Q: A leucine on a loop of the target, UniProt Q9FT69, lies where all three CDR loops of this nanobody meet.

The target is: LSTWVAHKDCLVLAATGSGKSLCFQIPALLTGKVVVVISPLISLMHDQCLKLSRHKVSACFLGSGQLDNCIEEKAMQGMYQIIYVCPETVVRLIKPLQKLAKTHGIALFAIDEAHCVSKWGHDFRPHYRKLSVLRENFCASNLEFLEYDVPIMALTATATVNVQEDILESLHLSKET

The starting nanobody is: QLQLVETGGGLVKPGGSLRLSCVVSGFTFSSYYMAWVRQAPGKELEWVSSINPSGGRIYYRDSVKGRFTISTDNAKNTLYLQMSSLKPEDTAVYYCARYSKDFFKTMFDYWGQGTQVTVSS

Predicted complex (target, then binder):
């Protein structure tokens, strides 16, 4: 289930290996705006960047696992179409990301493995609970240059109703997905 | 001439150990970040581990952390991957790769030819 075209938040429920990463990669390619992807694991971010690099898509990852200190500065200057970040890093980078949204545009925030926000899941990660700041800091009411809120796309293979509701509540997502 | 040559692969039973070596020539080894990347048959490339050859920063994929150790010997221009407690899912061709200084253009600019690791009873 993917509804990114309408500039609305959405929850994507897709099996592992079903190509759910295309849900956030295609908007970056079609709009020319930056897509920021929050991911819980260095390995996931590194593998995705490696795949995109071999397909000539400019992407980077920031935070734990990044050896090159210059990448963060270049990413905030708009050099990369897709930026993977861990949850704690994106919280630290809110202000630089607001500047990036003004200068180059951010098409959406993708929260991958969104079930990590839920204590009812097997893979709870406390830093995921802080990601509601994305809605608060990238809404049109708080940033004069935005015509509409930057959409938040939450993605997970885990589909229990309780986990889905916890995701929507914890991340402050609209239920119009 | 720039070369990365992997050795040390082979057939090993589950729980066994292997040490992979990657001998490097044609560039200043201590100036570049290095990685091990693997590919199982029919699967995508997977990053395994990365190291700063000056010695300060090392990262591992979670599924290998505690079982694999990446290291360097700068005097011999050699990158190592010590693998222990090997599992069937570790079966893959293992590549030594050099991170590009121009990460925007490509992530890894040079690769070895790979060495096969097979973990099977």
């Amino acid at each position: 289930l993917s509804t990114w075209v309408a500039h609305k938040d959405c929850l994507v429920l897709a099996a592992t290996g079903s190509g759910k990463s295309l849900c956030f990669q295609i908007p970056a390619l079609l709009t020319g705006k930056v897509v920021v992807v929050i991911s819980p694991l260095i390995s996931l971010m590194h593998d995705q960047c490696l795949k995109l690099s071999r397909h000539k898509v400019s992407a980077c990852f920031l935070g734990s696992g990044q050896l090159d200190n210059c990448i963060e500065e270049k990413a905030m200057q708009g050099m990369y179409q897709i930026i993977y970040v861990c949850p704690e890093t994106v919280v630290r980078l809110i202000k630089p990301l607001q500047k990036l949204a003004k200068t180059h545009g951010i098409a959406l925030f993708a929260i991958d493995e969104a079930h990590c926000v839920s204590k009812w899941g097997h893979d709870f990660r406390p830093h995921y609970r802080k990601l509601s700041v994305l809605r608060e800091n990238f809404c049109a009411s708080n940033l004069e240059f935005l015509e509409y809120d930057v959409p938040i796309m939450a993605l997970t293979a885990t589909a229990t109703v309780n986990v889905q509701e916890d995701i929507l509540e914890s991340l402050h997502l609209s239920k119009e997905t | 001439q720039l070369q990365l040559v992997e050795t040390g692969g082979g057939l090993v039973k589950p729980g066994g150990s292997l040490r992979l070596s990657c001998v490097v020539s044609g560039f200043t080894f201590s100036s570049y970040y290095m990685a091990w990347v693997r590919q199982a048959p029919g699967k995508e490339l997977e990053w395994v581990s990365s190291i700063n050859p000056s010695g300060g920063r090392i990262y591992y994929r979670d599924s290998v952390k505690g079982r694999f150790t990446i290291s360097t010997d700068n005097a011999k221009n050699t990158l190592y991957l010590q693998m222990s407690s090997l599992k069937p899912e570790d079966t893959a061709v293992y590549y030594c790769a050099r991170y590009s200084k121009d990460f925007f253009k490509t992530m890894f600019d040079y690769w070895g030819q790979g060495t096969q690791v097979t973990v099977s009873s």

How do they fit together?

A: That leucine is Leu67, numbering sequentially along each chain rather than by an antibody scheme. Nearby, the binder's framework and CDR3 cover a target helix bearing His46, Asp47 and Leu50. All structures and binding outcomes here are computed, not measured.

Q: Can you tell me whether the binder mutation F103M damages the interface?

A: No, binding is predicted to hold. In CDR3, Phe103 rests against target Cys60, Ile71 and Tyr80, while methionine reaches only Ile71. New hydrogen bonds elsewhere, to target Ser64 and Tyr80, may compensate. Phe103 stays for now.

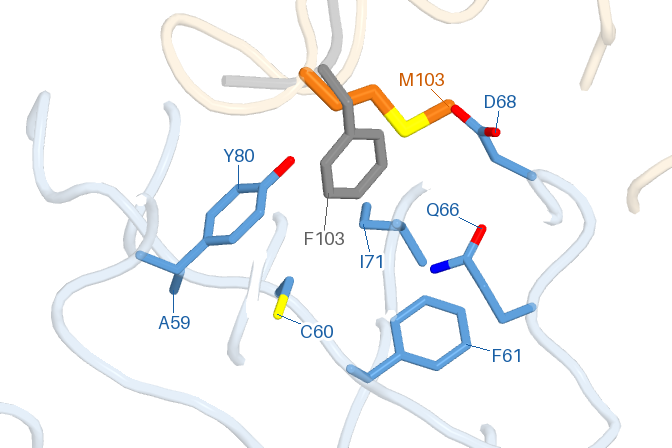
F103M near target Cys60, Ile71 and Tyr80, with the old side chain gray, the new one orange and target residues blue. Dashes in these pictures mark polar contacts in a single prediction; only those that persist from model to model count as bonds in the text.

Q: Hypothetically, would R57L make binding worse or better?

A: Far worse, by prediction. Arg57 in CDR2 lies against target Leu67 and hydrogen-bonds to the backbone of Gln66 and Leu67. A leucine side chain cannot make those bonds, a plausible cause, though this variant cannot be placed reliably on the target.

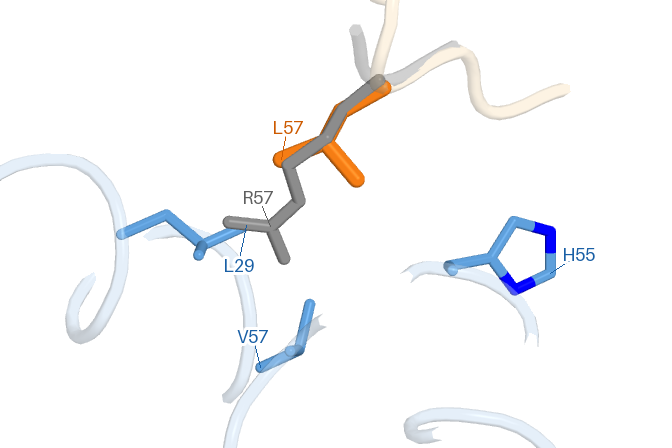
R57L with the two binders overlaid, showing target Leu29, His55 and Val57.

Q: Tell me whether R57N affects binding.

A: It seems to: predicted binding weakens greatly, and no trustworthy arrangement emerges. Asparagine can donate hydrogen bonds but is shorter and uncharged, so polarity alone appears insufficient. Arg57 stays.

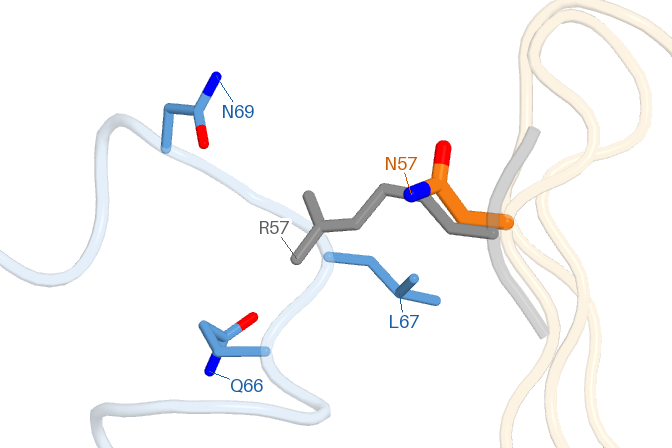
R57N beside target Gln66, Leu67 and Asn69.

Q: I need a binder at least as good as the best design so far. Does F103W clear that bar?

A: Yes, it is predicted to surpass it. Tryptophan keeps the contacts with target Cys60, Ile71 and Tyr80 and adds Phe61 and Gln66. Its larger ring probably fills this mostly nonpolar patch better, although binder Tyr99 and Met107 lose some packing. F103W is carried forward.

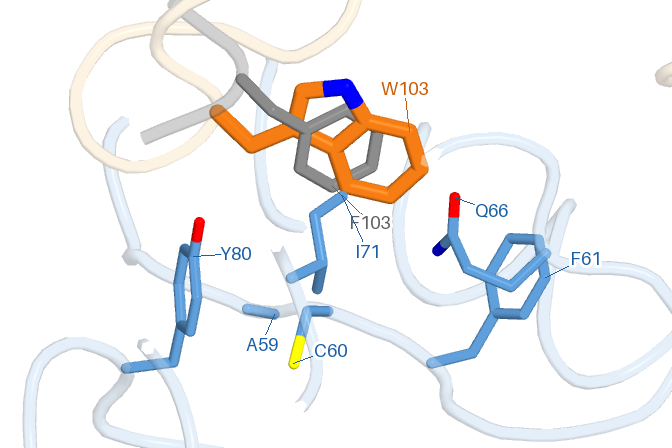
F103W among target Cys60, Phe61, Gln66, Ile71 and Tyr80.

Q: Does F104E leave binding unchanged?

A: Yes, computed binding is about the same. Phe104 in CDR3 touches target Ser58 and Met79. Glutamate touches Met79 and Tyr80 and forms a salt bridge with target Lys74, as does binder Asp102. The charge pairing may only offset the lost ring, and the mutation is set aside.

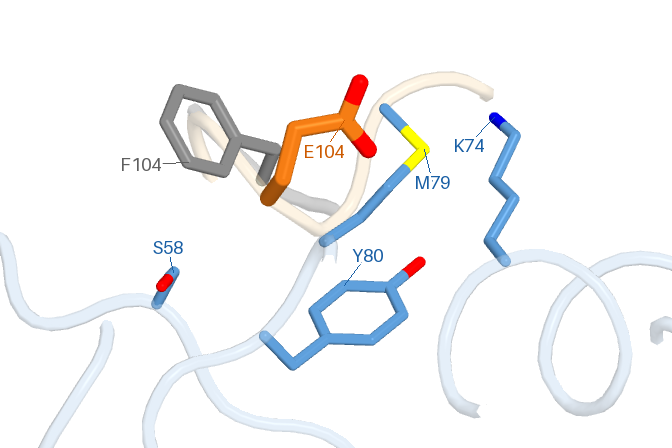
F104E with target Ser58, Lys74, Met79 and Tyr80.

Q: Would K101W damage the interface?

A: Yes, binding is expected to suffer. At this CDR3 position, lysine and tryptophan both merely graze target Lys74. Elsewhere, binder Phe104 trades target Ser58 for Tyr80, and binder Trp47 and Tyr99 gain contacts. These shifts do not explain the decline. Lys101 stays.

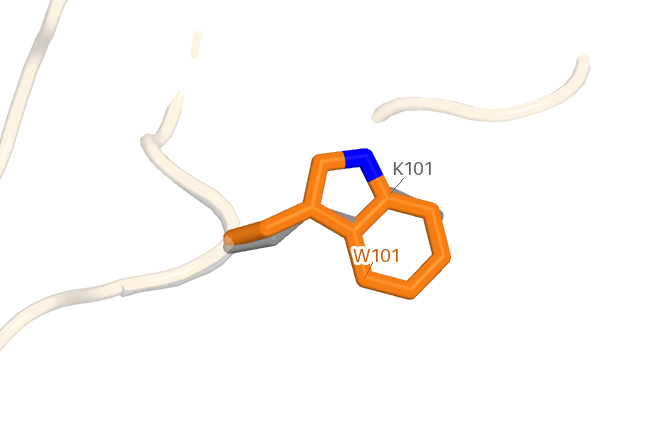
K101W, with no target residue close enough to be drawn.

Q: Would F104H make this a worse binder or a better one?

A: Slightly better, in the prediction. Like phenylalanine, histidine lies against target Met79, but it also hydrogen-bonds to Ser58 and the Met79 backbone. A polar ring may suit this partly polar spot. F104H joins the best design so far.

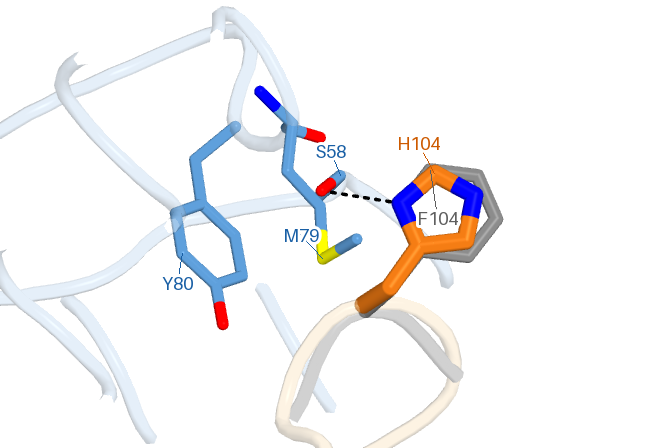
F104H beside target Ser58, Met79 and Tyr80.

Q: Does S50H affect how the nanobody binds?

A: It seems to: modelled binding weakens. Ser50 in CDR2 only brushes target His46 and Leu67, whereas histidine hydrogen-bonds to the Gly65 backbone and presses on Leu67. However, binder Tyr33, Tyr59 and Thr106 lose their respective contacts with target Asp68, Leu67 and Ser53. Despite gains elsewhere, the ring may unsettle its surroundings, and it is not kept.

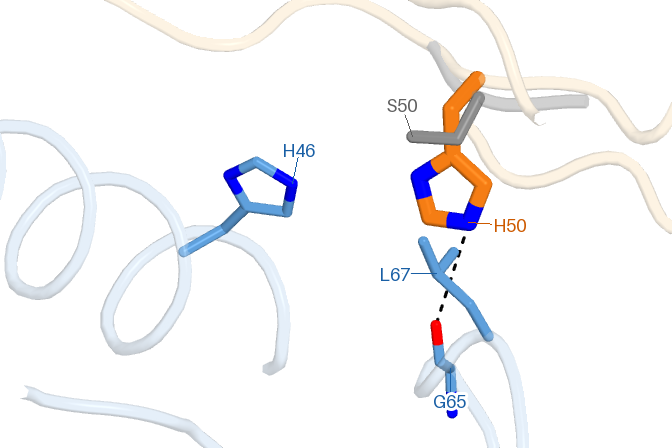
S50H with target His46, Gly65 and Leu67.

Q: Is the S50V variant at least as good as the best design so far?

A: No, it is predicted to fall far short. There is no dependable model of the complex to compare with serine's light contacts. Valine's branched, nonpolar side chain may fit poorly here, but that is conjecture, and the variant is dropped.

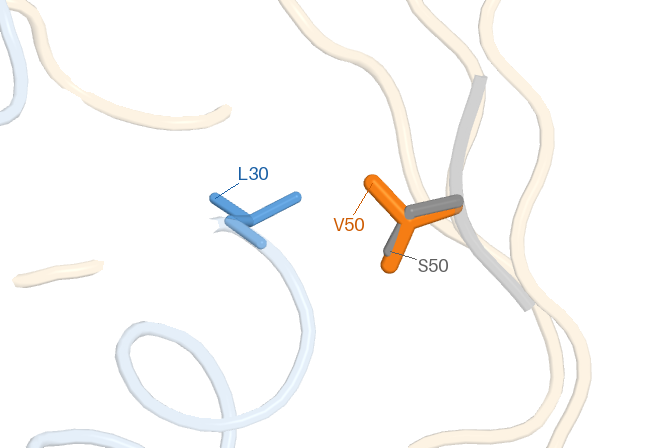
S50V with the two binders overlaid, showing target Leu30.

Q: Is binding unchanged by T106Q?

A: Yes, essentially, as predicted. Thr106 in CDR3 hydrogen-bonds to target Ser53, which glutamine hardly contacts. Gains elsewhere, including a salt bridge from binder Glu44 to target Lys51, may balance the loss. Thr106 stays.

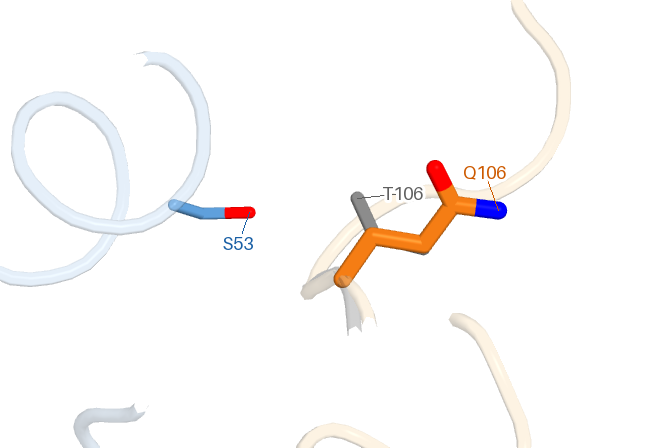
T106Q beside target Ser53.

Q: Can you tell me whether S50N harms the interface?

A: No, a slight benefit to binding is predicted. Where serine scarcely reaches the target, asparagine hydrogen-bonds to the Gly65 backbone and rests on Leu67. Binder Arg57 also gains a hydrogen bond to target Asn69, and binder Glu46 no longer sits close to the like-charged target Asp47. Histidine makes the same direct contacts, so asparagine's advantage may be making them with less bulk. S50N is carried forward.

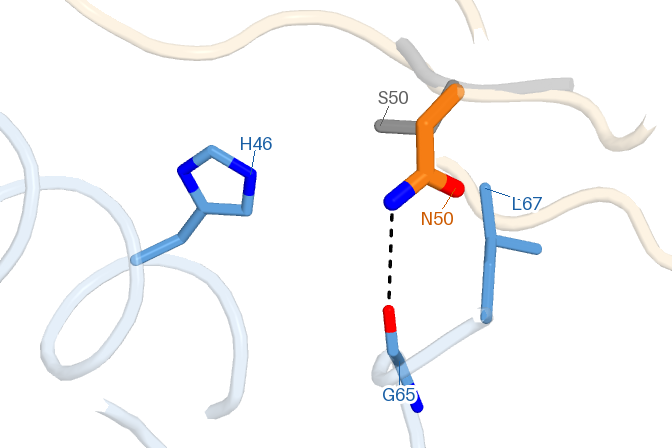
S50N with target His46, Gly65 and Leu67.

Q: Hypothetically, is binding worse or better with H104R?

A: Neither, by prediction. In the best design so far, His104 simply leans on target Met79. Arginine touches Tyr80 as well, to no clear advantage, which suggests a tolerant position. His104 stays.

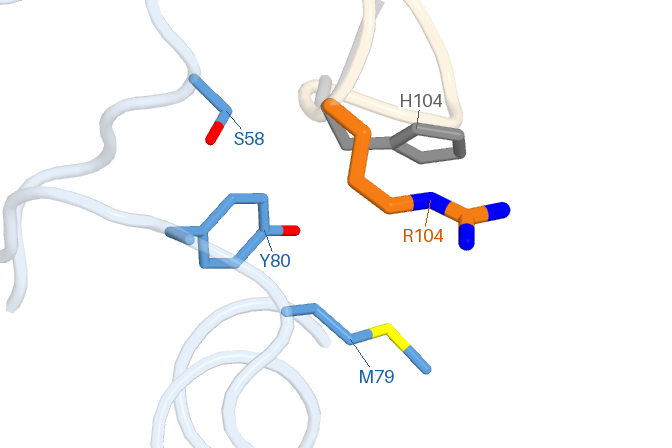
H104R near target Ser58, Met79 and Tyr80.

Q: Tell me whether Y33V affects binding.

A: It doesn't appear to in the prediction. Tyr33 in CDR1 covers target Leu67 and Asp68, while valine keeps only Leu67, with mixed gains and losses elsewhere. The aromatic ring seems dispensable, but valine is not adopted.

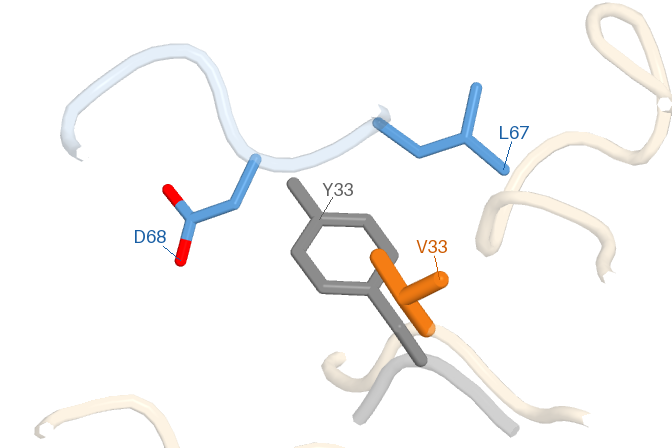
Y33V beside target Leu67 and Asp68.

Q: Does the Y33N variant clear the bar set by the best design so far?

A: Yes, its predicted binding surpasses it, and the mutation is kept. Asparagine retains target Leu67 and gives up Asp68, just as valine does, so the contacts do not explain the gain. A small polar group may sit more comfortably beside this loop.

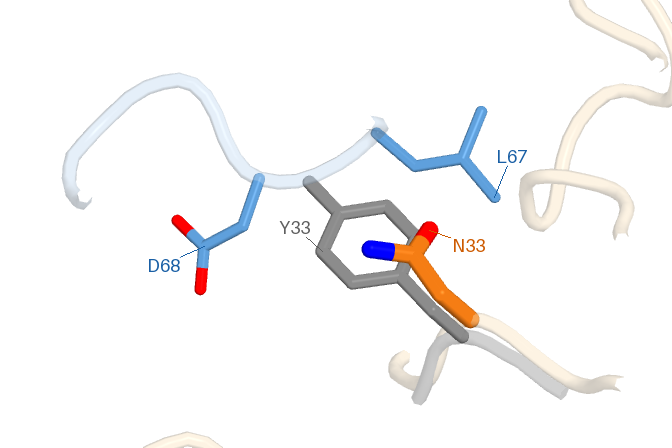
Y33N beside target Leu67 and Asp68.

Q: Which design is best overall?

A: The one combining Y33N, S50N, F103W and F104H: QLQLVETGGGLVKPGGSLRLSCVVSGFTFSSYNMAWVRQAPGKELEWVSNINPSGGRIYYRDSVKGRFTISTDNAKNTLYLQMSSLKPEDTAVYYCARYSKDWHKTMFDYWGQGTQVTVSS

It is predicted to bind far better than the starting design, with a confidently modelled interface.

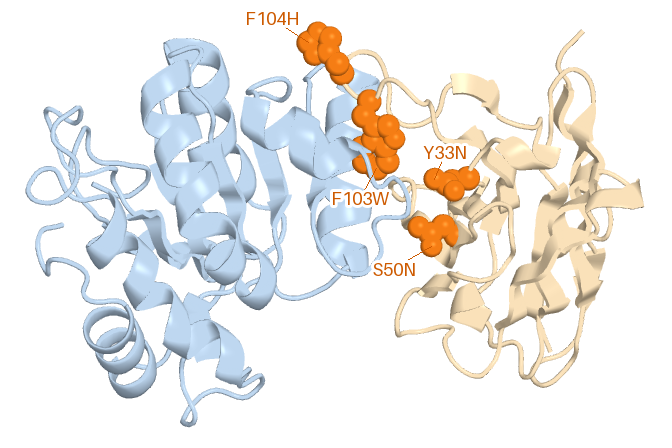
The whole final complex, with the target pale blue, the binder pale orange and side chains that differ from the start as orange spheres.

Q: What does this target want from a binder?

A: Around the target's Leu67 loop, the predictions favor hydrogen bonds to the backbone, from a long arginine at binder position 57 and, more modestly, a compact asparagine at 50. They also prefer asparagine to tyrosine or valine at 33. In CDR3 they favor a large aromatic at 103, against target Cys60, Phe61, Ile71 and Tyr80. Binder position 104 accepts varied chemistry, with a slight preference for histidine.

On the target helix, binder Leu45, Trp47, Met107, Phe108 and Trp111 supply nonpolar packing, while Tyr99 hydrogen-bonds to target His46 and Arg61 pairs with target Asp47. No variant alters these, so their importance is inferred from contacts alone.

The predictions argue against leucine or asparagine at binder position 57, valine or histidine at 50, and tryptophan at 101. They also suggest judging a new contact together with its effects on neighboring residues.